The target was a DUF1543 domain-containing protein from an unclassified Rickettsia, possibly a single domain of it. The site comprised a strand from a mixed aromatic, aliphatic and acidic stretch, with nearby helices and loops. The binder was a 115-residue nanobody, with residues numbered sequentially along each chain. All structures and binding outcomes here were computed predictions, and none was measured in an experiment.

Target sequence: MKFFENQNNNKPKLFIFYLGGKIEKCNIEIHDVIFVVGQTDIEIANKIKEKWIGSIKSLHIDSWFMIENVDGFEIEVNQDKIKSTSNNLFLLI

Starting nanobody: QVQLQESGGGLVQAGGSLRLSCAASGSVENFQLMTWYRQAPGKQREWVATMNSRGSPGYASSVEGRFTLSRDNAKNTVYLQMNSLKPEDTAVYYCNLLYNLEAYWGQGTQVTVSS

The two are predicted to dock like this:
């Protein structure tokens, strides 16, 4: 089980987070599963903040996992952001 | 503002044990994650172990079975028990707290394992 550390030539990694907490003004516990791509703990934390719909004060992370392989196939995150594929357009970093 | 203080580092012979502490300056019972990292000279910072606020731990494969996380909520402190230490465990150990989705870092504590 691995965390926010970049381990391979600064490539972003794909994570699953199981989240729980409460929606503001609602006394009901909610849970969500989110997928996050990131390289640093700050970047990943900001994306969790953007995707979490409950109060941050109530947020708990119940489980987490970095996805490297699925069904025997290696999973790798493409560093090029998809913007347009028409006429070979791409985003340069 | 949360402040973290690591302690418990030192010099130990291979095969020995140390217990590191990471103490928070106030109540952080609703933290999301508490993580130990380490950094050896000339190497990138390496993930060691993480726990959530309910005490569910995860460990790097290089330390699993030798290192154990625990916590004392009354003292706002998380511990890293390091057993069967190897020279490869020599590093500065840092604790990191994710609280209200903000990251807080301690200053680090040196662990040196002699052969």
């Amino acid at each position: 089980m691995k965390f926010f550390e970049n381990q391979n030539n600064n490539k972003p990694k794909l994570f699953i987070f199981y989240l729980g907490g409460k929606i503001e003004k609602c006394n009901i516990e909610i849970h969500d599963v989110i997928f996050v791509v990131g390289q640093t703990d700050i970047e990943i934390a900001n994306k969790i903040k953007e995707k979490w719909i409950g109060s941050i004060k109530s947020l708990h992370i119940d489980s987490w996992f970095m996805i490297e392989n699925v069904d025997g196939f290696e999973i790798e995150v493409n560093q090029d952001k998809i913007k347009s594929t028409s006429n070979n357009l791409f985003l340069l970093i | 503002q949360v402040q973290l203080q690591e302690s418990g580092g030192g010099l130990v012979q291979a095969g020995g044990s140390l217990r590191l502490s990471c103490a928070a300056s106030g109540s952080v019972e609703n933290f999301q994650l508490m993580t130990w990292y380490r950094q050896a000279p000339g190497k990138q910072r390496e993930w060691v172990a993480t726990m959530n606020s309910r005490g569910s731990p995860g460990y790097a494969s290089s330390v699993e079975g030798r290192f154990t996380l625990s916590r004392d909520n009354a003292k706002n402190t998380v511990y890293l028990q390091m057993n069967s230490l190897k020279p490869e465990d020599t590093a500065v150990y840092y604790c990191n707290l994710l609280y209200n989705l903000e990251a807080y870092w301690g200053q680090g504590t040196q662990v040196t394992v002699s052969s």

Initially, the binder's CDR1 and CDR2 lay along target residues L59 to W64, its CDR3 met the region from I48 to L59, and its framework W47 rested on the target's N-terminus. Each trial made one or two swaps in the parent sequence, the best design so far, and was compared with it.

Trial 1, N30D+N100Y, was predicted to be severely damaging. In the parent, CDR1 residue N30 grazed target K57 and L59, and CDR3 residue N100 grazed target I56 and K57. The variant could not be placed reliably on the target, so there were no new contacts to show whether the added charge or the bulky ring was responsible.

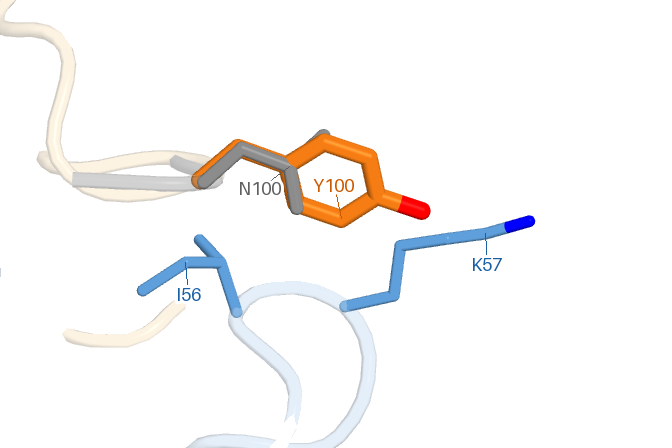
N100Y beside target I56 and K57, with the old side chain in gray, the new one in orange and target residues in blue. Each close-up shows one of several predicted models, with close polar atoms joined by dashes; the text counts only contacts that most of the models share.

In trial 2, Q32D+N52S was expected to be a much weaker binder. Q32 in CDR1 had hydrogen-bonded to the target's L59 backbone and lain against L59 and I61, while N52 in CDR2 had bonded to the target backbone at I61 and D62. Both swaps shortened side chains that reached the backbone, and aspartate also lacks glutamine's hydrogen-bond donor. No dependable pose emerged to separate their effects.

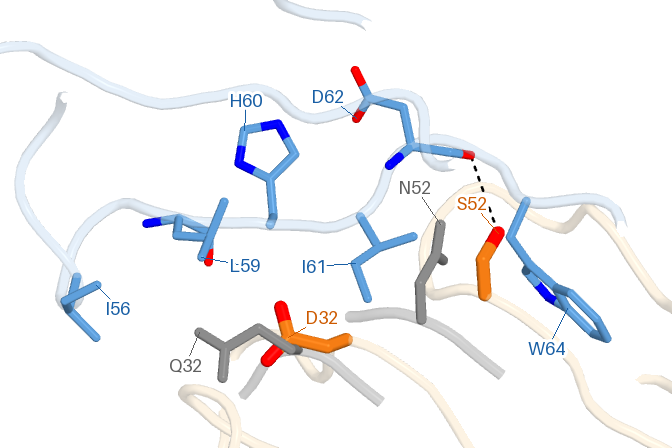
Q32D and N52S with the target's I56, L59 to D62, and W64.

Trial 3, L33F+R54F, was predicted to bind far more weakly. L33 in CDR1 had nestled among target F3, F4, I61 and W64, and R54 in CDR2 had formed a salt bridge with target D62. Phenylalanine may have crowded the first site and could not pair with the acid at the second, but the variant's placement was too uncertain to tell.

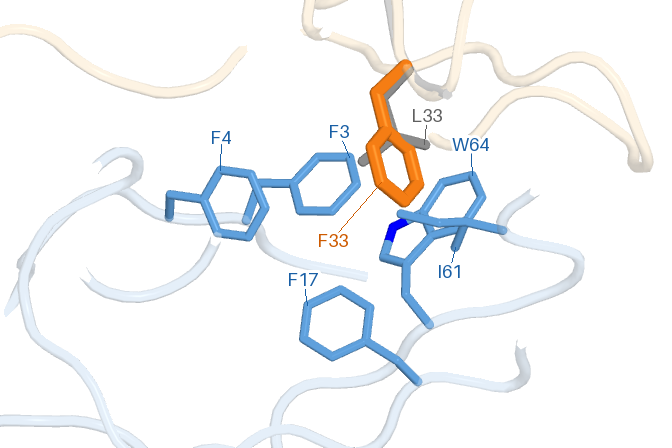
L33F, superposed on the parent's pose, among target F3, F4, F17, I61 and W64.

Y59K+L98R, in trial 4, was predicted to be highly damaging. The binder's Y59 in CDR2 had made no lasting contact, and L98 in CDR3 had only brushed target A45. The modelled complex became unreliable, which such sparse contacts did not explain, although an alanine offers little to a long, charged arginine.

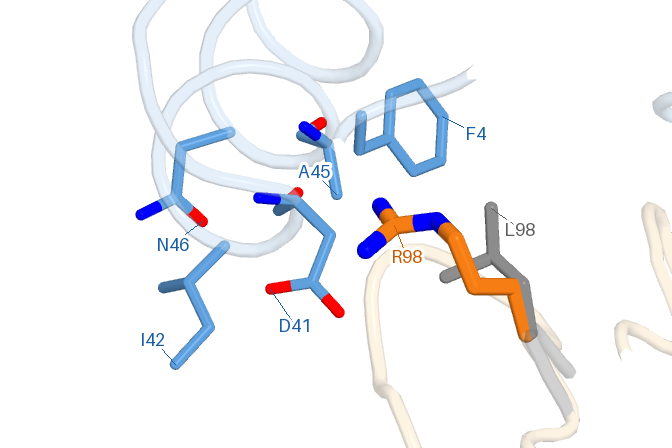
L98R, superposed on the parent's pose, near target D41, I42 and A45.

Trial 5 combined T50I+R54Y and was expected to be a far weaker binder. T50 in CDR2 had rested against target W64. Isoleucine added bulk there and removed a hydroxyl, while tyrosine at 54 gave up the charge that had paired with target D62. Either could have mattered, and the variant had no trustworthy pose.

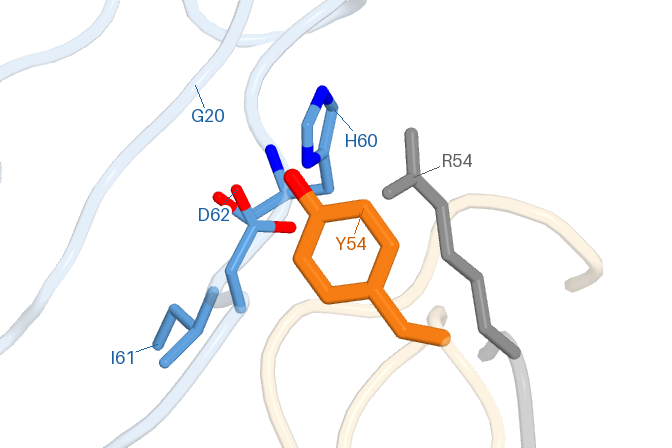
R54Y, superposed on the parent's pose, near target H60, I61 and D62.

Trial 6, N100E+A103S, was predicted to be advantageous. In CDR3, E100 now lay against target K57, which asparagine had only skimmed, and S103 hydrogen-bonded to target D41, where alanine had made no stable contact. An acid beside a lysine and a hydroxyl beside an aspartate were both plausible gains, though neither was tested alone. The binder's Q44 also gained a hydrogen bond to target N10, and its R54 settled against target D62. This variant became the parent sequence.

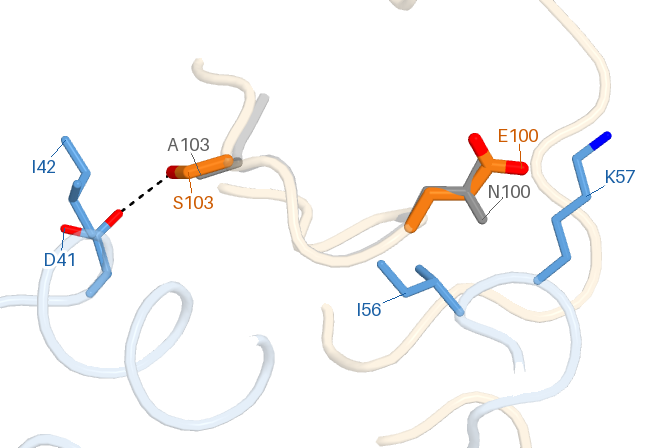
N100E and A103S with target D41, I42, I56 and K57.

With R54K+L98Y, trial 7 was predicted to bind much more weakly. R54 had engaged both the backbone and the carboxylate of target D62, and L98 had sat lightly by target A45. No credible pose was found even though lysine kept the positive charge. Arginine's broader hydrogen-bonding group may have been needed, or tyrosine may have fitted poorly against the target helix.

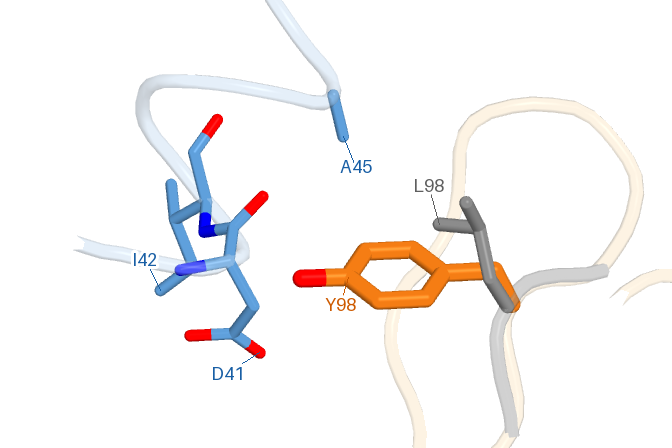
L98Y, superposed on the parent's pose, beside target D41, I42 and A45.

Trial 8, T50S+S56T, was expected to be a weaker binder. Both swaps lay in CDR2: S50 still contacted target W64, with one methyl group fewer, and T56 remained at the fringe of target W64 and D62. The binder's R54 gained a salt bridge to target E29 and a hydrogen bond to H60 but lost its close fit against D62. The bond from binder Q44 to target N10 also disappeared.

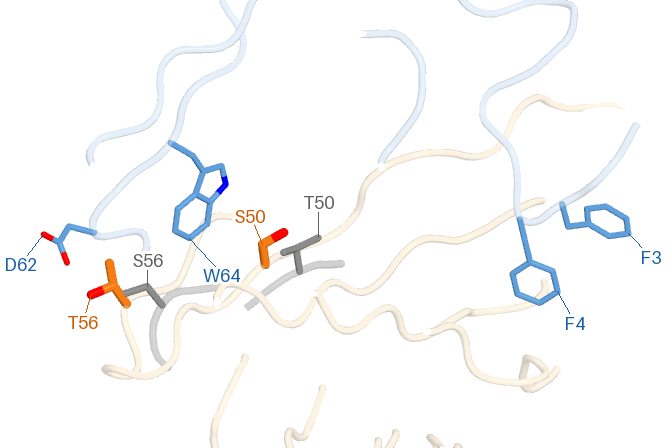
T50S and S56T with target F3, F4, D62 and W64.

In trial 9, Q32L+G58M was predicted to be damaging. L32 lay along target L59, H60 and I61 but could not make glutamine's hydrogen bond to the backbone. M58 in CDR2 pressed against target W64, which glycine had scarcely reached. Elsewhere the salt bridge from binder E102 to target K49 was lost. The added nonpolar contact apparently did not repay the polar losses.

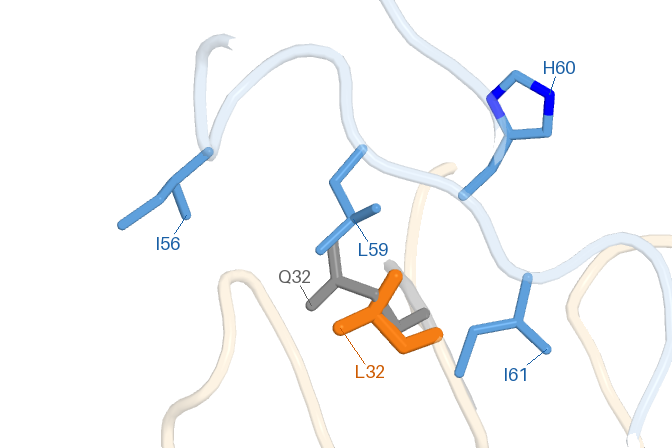
Q32L beside target I56, L59, H60 and I61.

Trial 10, Q32E+E100W, was predicted to bind far more weakly, and its position on the target was unresolved. Glutamate kept the shape of Q32 but lacked the amide that could donate to the target's L59 backbone. Tryptophan replaced the acid beside target K57 with a large ring. The pair echoed the acid at 32 in trial 2 and the aromatic at 100 in trial 1, without isolating either.

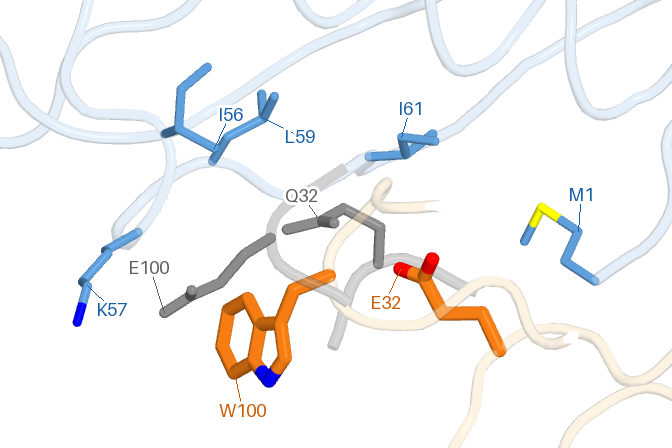
Q32E and E100W with target M1, I56, K57, L59 and I61.

S56T alone, in trial 11, was predicted to be tolerated, with essentially no change, and was not carried forward. Like serine, threonine only grazed target W64. This pointed to T50S as the likelier cause of the decline in trial 8, perhaps because the methyl of T50 improved the fit against that tryptophan.

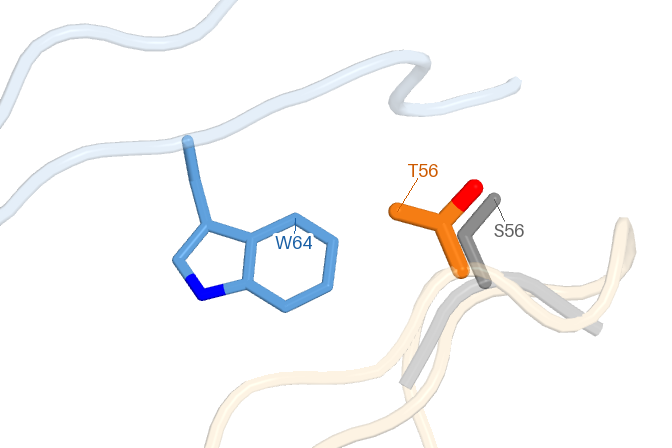
S56T beside target W64.

Trial 12, N52S alone, was predicted to bind more tightly. Serine kept the hydrogen bond to the target's I61 backbone and rested against I61, where asparagine had rested against W64. The binder's L33 shifted from target W64 to F17, and R54 gained a hydrogen bond and close contact with target H60, while loosening against D62. E100 drew away from target K57. The smaller side chain seemed to let the loops settle differently along the strand. It also implicated Q32D in trial 2, although the parent had changed since then. This variant became the parent sequence.

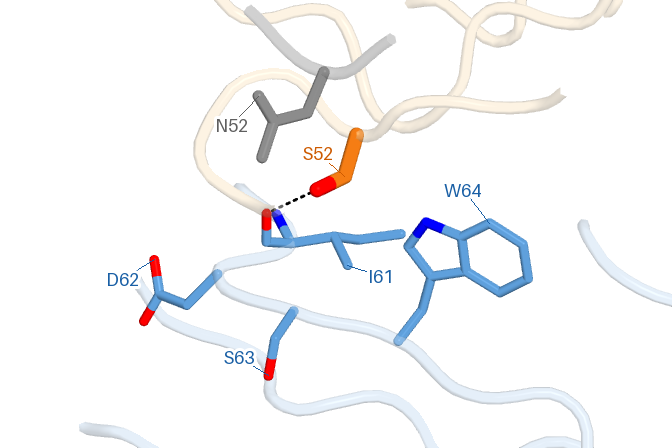
N52S with target I61, D62, S63 and W64.

For trial 13, L33R+L98I was expected to be a much weaker binder. L33 had lain against target F17 and I61, and L98 by now sat firmly on target A45. Arginine brought a charge to a hydrophobic patch, and isoleucine moved a branch closer to the binder's backbone. Without a reliable pose, both explanations remained tentative.

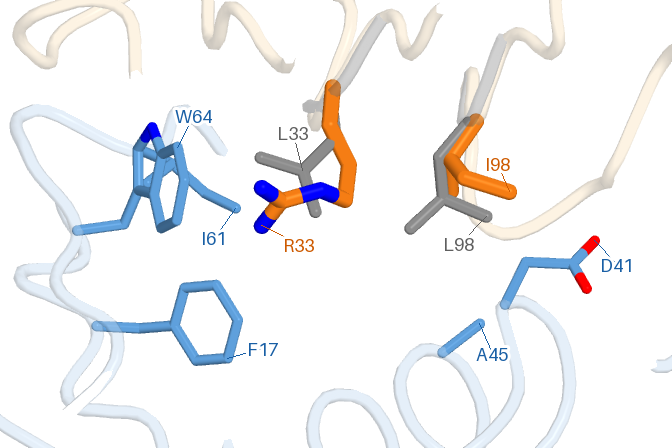
L33R and L98I, superposed on the parent's pose, with target F17, D41, A45, I61 and W64.

Trial 14, T50D, was predicted to be strongly damaging. Aspartate kept contact with target W64 and even added a hydrogen bond to it, but the nanobody shifted. Its L33 left target F17 and I61 for W64, and its G55 lost a backbone hydrogen bond to target D62. The new bond probably could not offset placing a charge against the aromatic ring and disturbing the neighboring contacts.

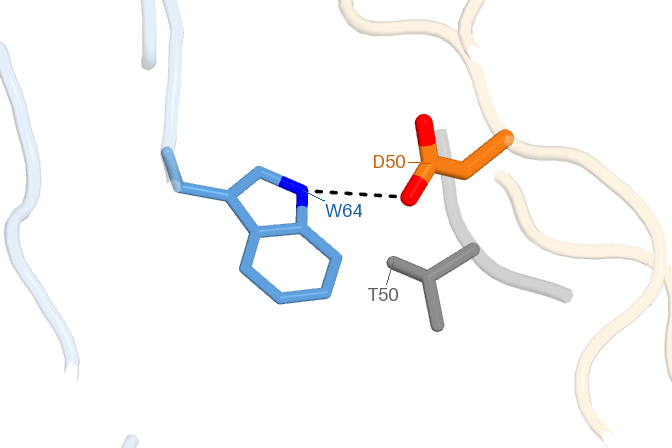
T50D beside target W64.

M34L+S53G, in trial 15, was predicted to be advantageous. Position 34 in CDR1 made no persistent target contact with either side chain, and position 53 in CDR2 stayed peripheral to target I61. The changes lay nearby: binder W47 gained contact with target W64, and R54 lay closer along target I61 and D62, although G55 lost its backbone bond to D62. Glycine may have freed the loop, or leucine may have adjusted the nanobody's core. Both were carried into the parent sequence.

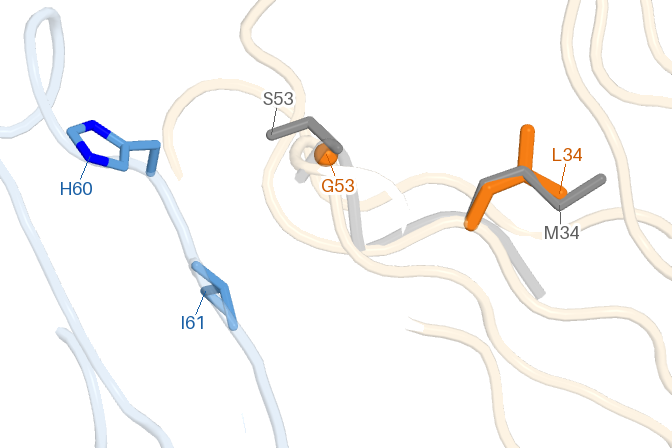
S53G and M34L with target H60 and I61.

Trial 16, T50Y+R54L, was predicted to bind much more weakly. Y50 lay against target S63 and W64 and hydrogen-bonded to the W64 backbone. L54, however, retained only contact with target H60, losing arginine's salt bridge to D62 and the hydrogen bonds to H60 and the I61 backbone. The pose moved, separating binder L33 from target F17 and binder W47 from target M66. Extra bulk at 50 and the loss of arginine could each have contributed.

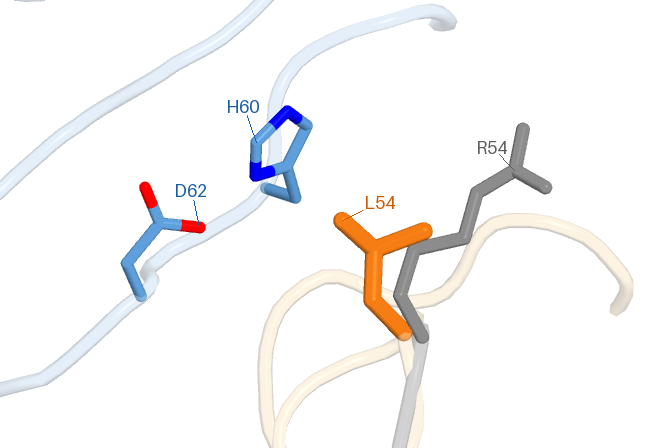
R54L near target H60 and D62, with the parent superposed on the variant's pose.

In trial 17, G58R was expected to be a weaker binder. Arginine hydrogen-bonded to the target's W64 backbone and lay against W64 and F65, far more contact than glycine had made. Yet binder L33 traded target F17 for F3, W47 lost target M66, and R54 lost its close fit on target I61. As with methionine in trial 9, a long side chain here seemed to gain local contact at the expense of the wider interface.

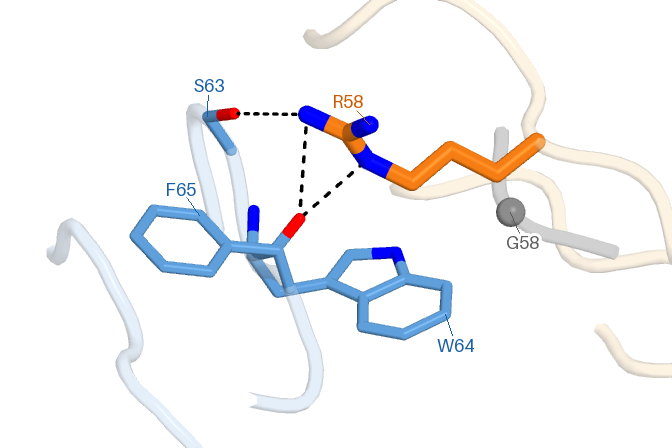
G58R with target S63, W64 and F65.

The best design overall was that of trial 15, carrying M34L+N52S+S53G+N100E+A103S. It was predicted to bind far more tightly than the starting nanobody, with a confidently modelled interface.

Final nanobody: QVQLQESGGGLVQAGGSLRLSCAASGSVENFQLLTWYRQAPGKQREWVATMSGRGSPGYASSVEGRFTLSRDNAKNTVYLQMNSLKPEDTAVYYCNLLYELESYWGQGTQVTVSS

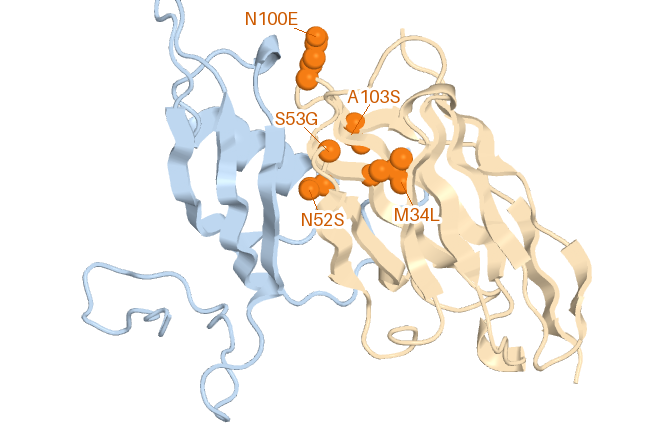
The final complex, with the target in pale blue, the binder in pale orange and side chains that differ from the start as orange spheres.

Along the target's L59 to W64 stretch, the predictions favored a binder that hydrogen-bonded to the exposed backbone while covering the hydrophobic side chains. That meant glutamine at binder position 32 for target L59, a small serine at 52 for target I61, and arginine at 54 for target H60, I61 and D62. Binder L33 covered target F17 and I61, W47 covered target W64 and M66, and a compact, uncharged threonine at 50 suited W64. Glycine at 53 and leucine at 34 were favored as a pair, while 56 accepted serine or threonine.

On the helical side, the predictions favored a CDR3 with leucines at 98, against target A45, and at 101, against target I48, K49, I56 and L59. Around them, binder E100 met target K57, E102 paired with target K49, and N96 and S103 hydrogen-bonded to target D41. Positions 96, 101, 102 and 47 were never varied, so their roles rested on modelled contacts alone.

The predictions most directly disfavored an acid at binder position 50 and arginine at 58. Every variant that replaced Q32, L33, R54 or L98, or put an aromatic ring at 100, was also expected to bind more weakly, though always with a second swap present. Added contacts were generally not favored when they came at the cost of the existing fit along the target strand.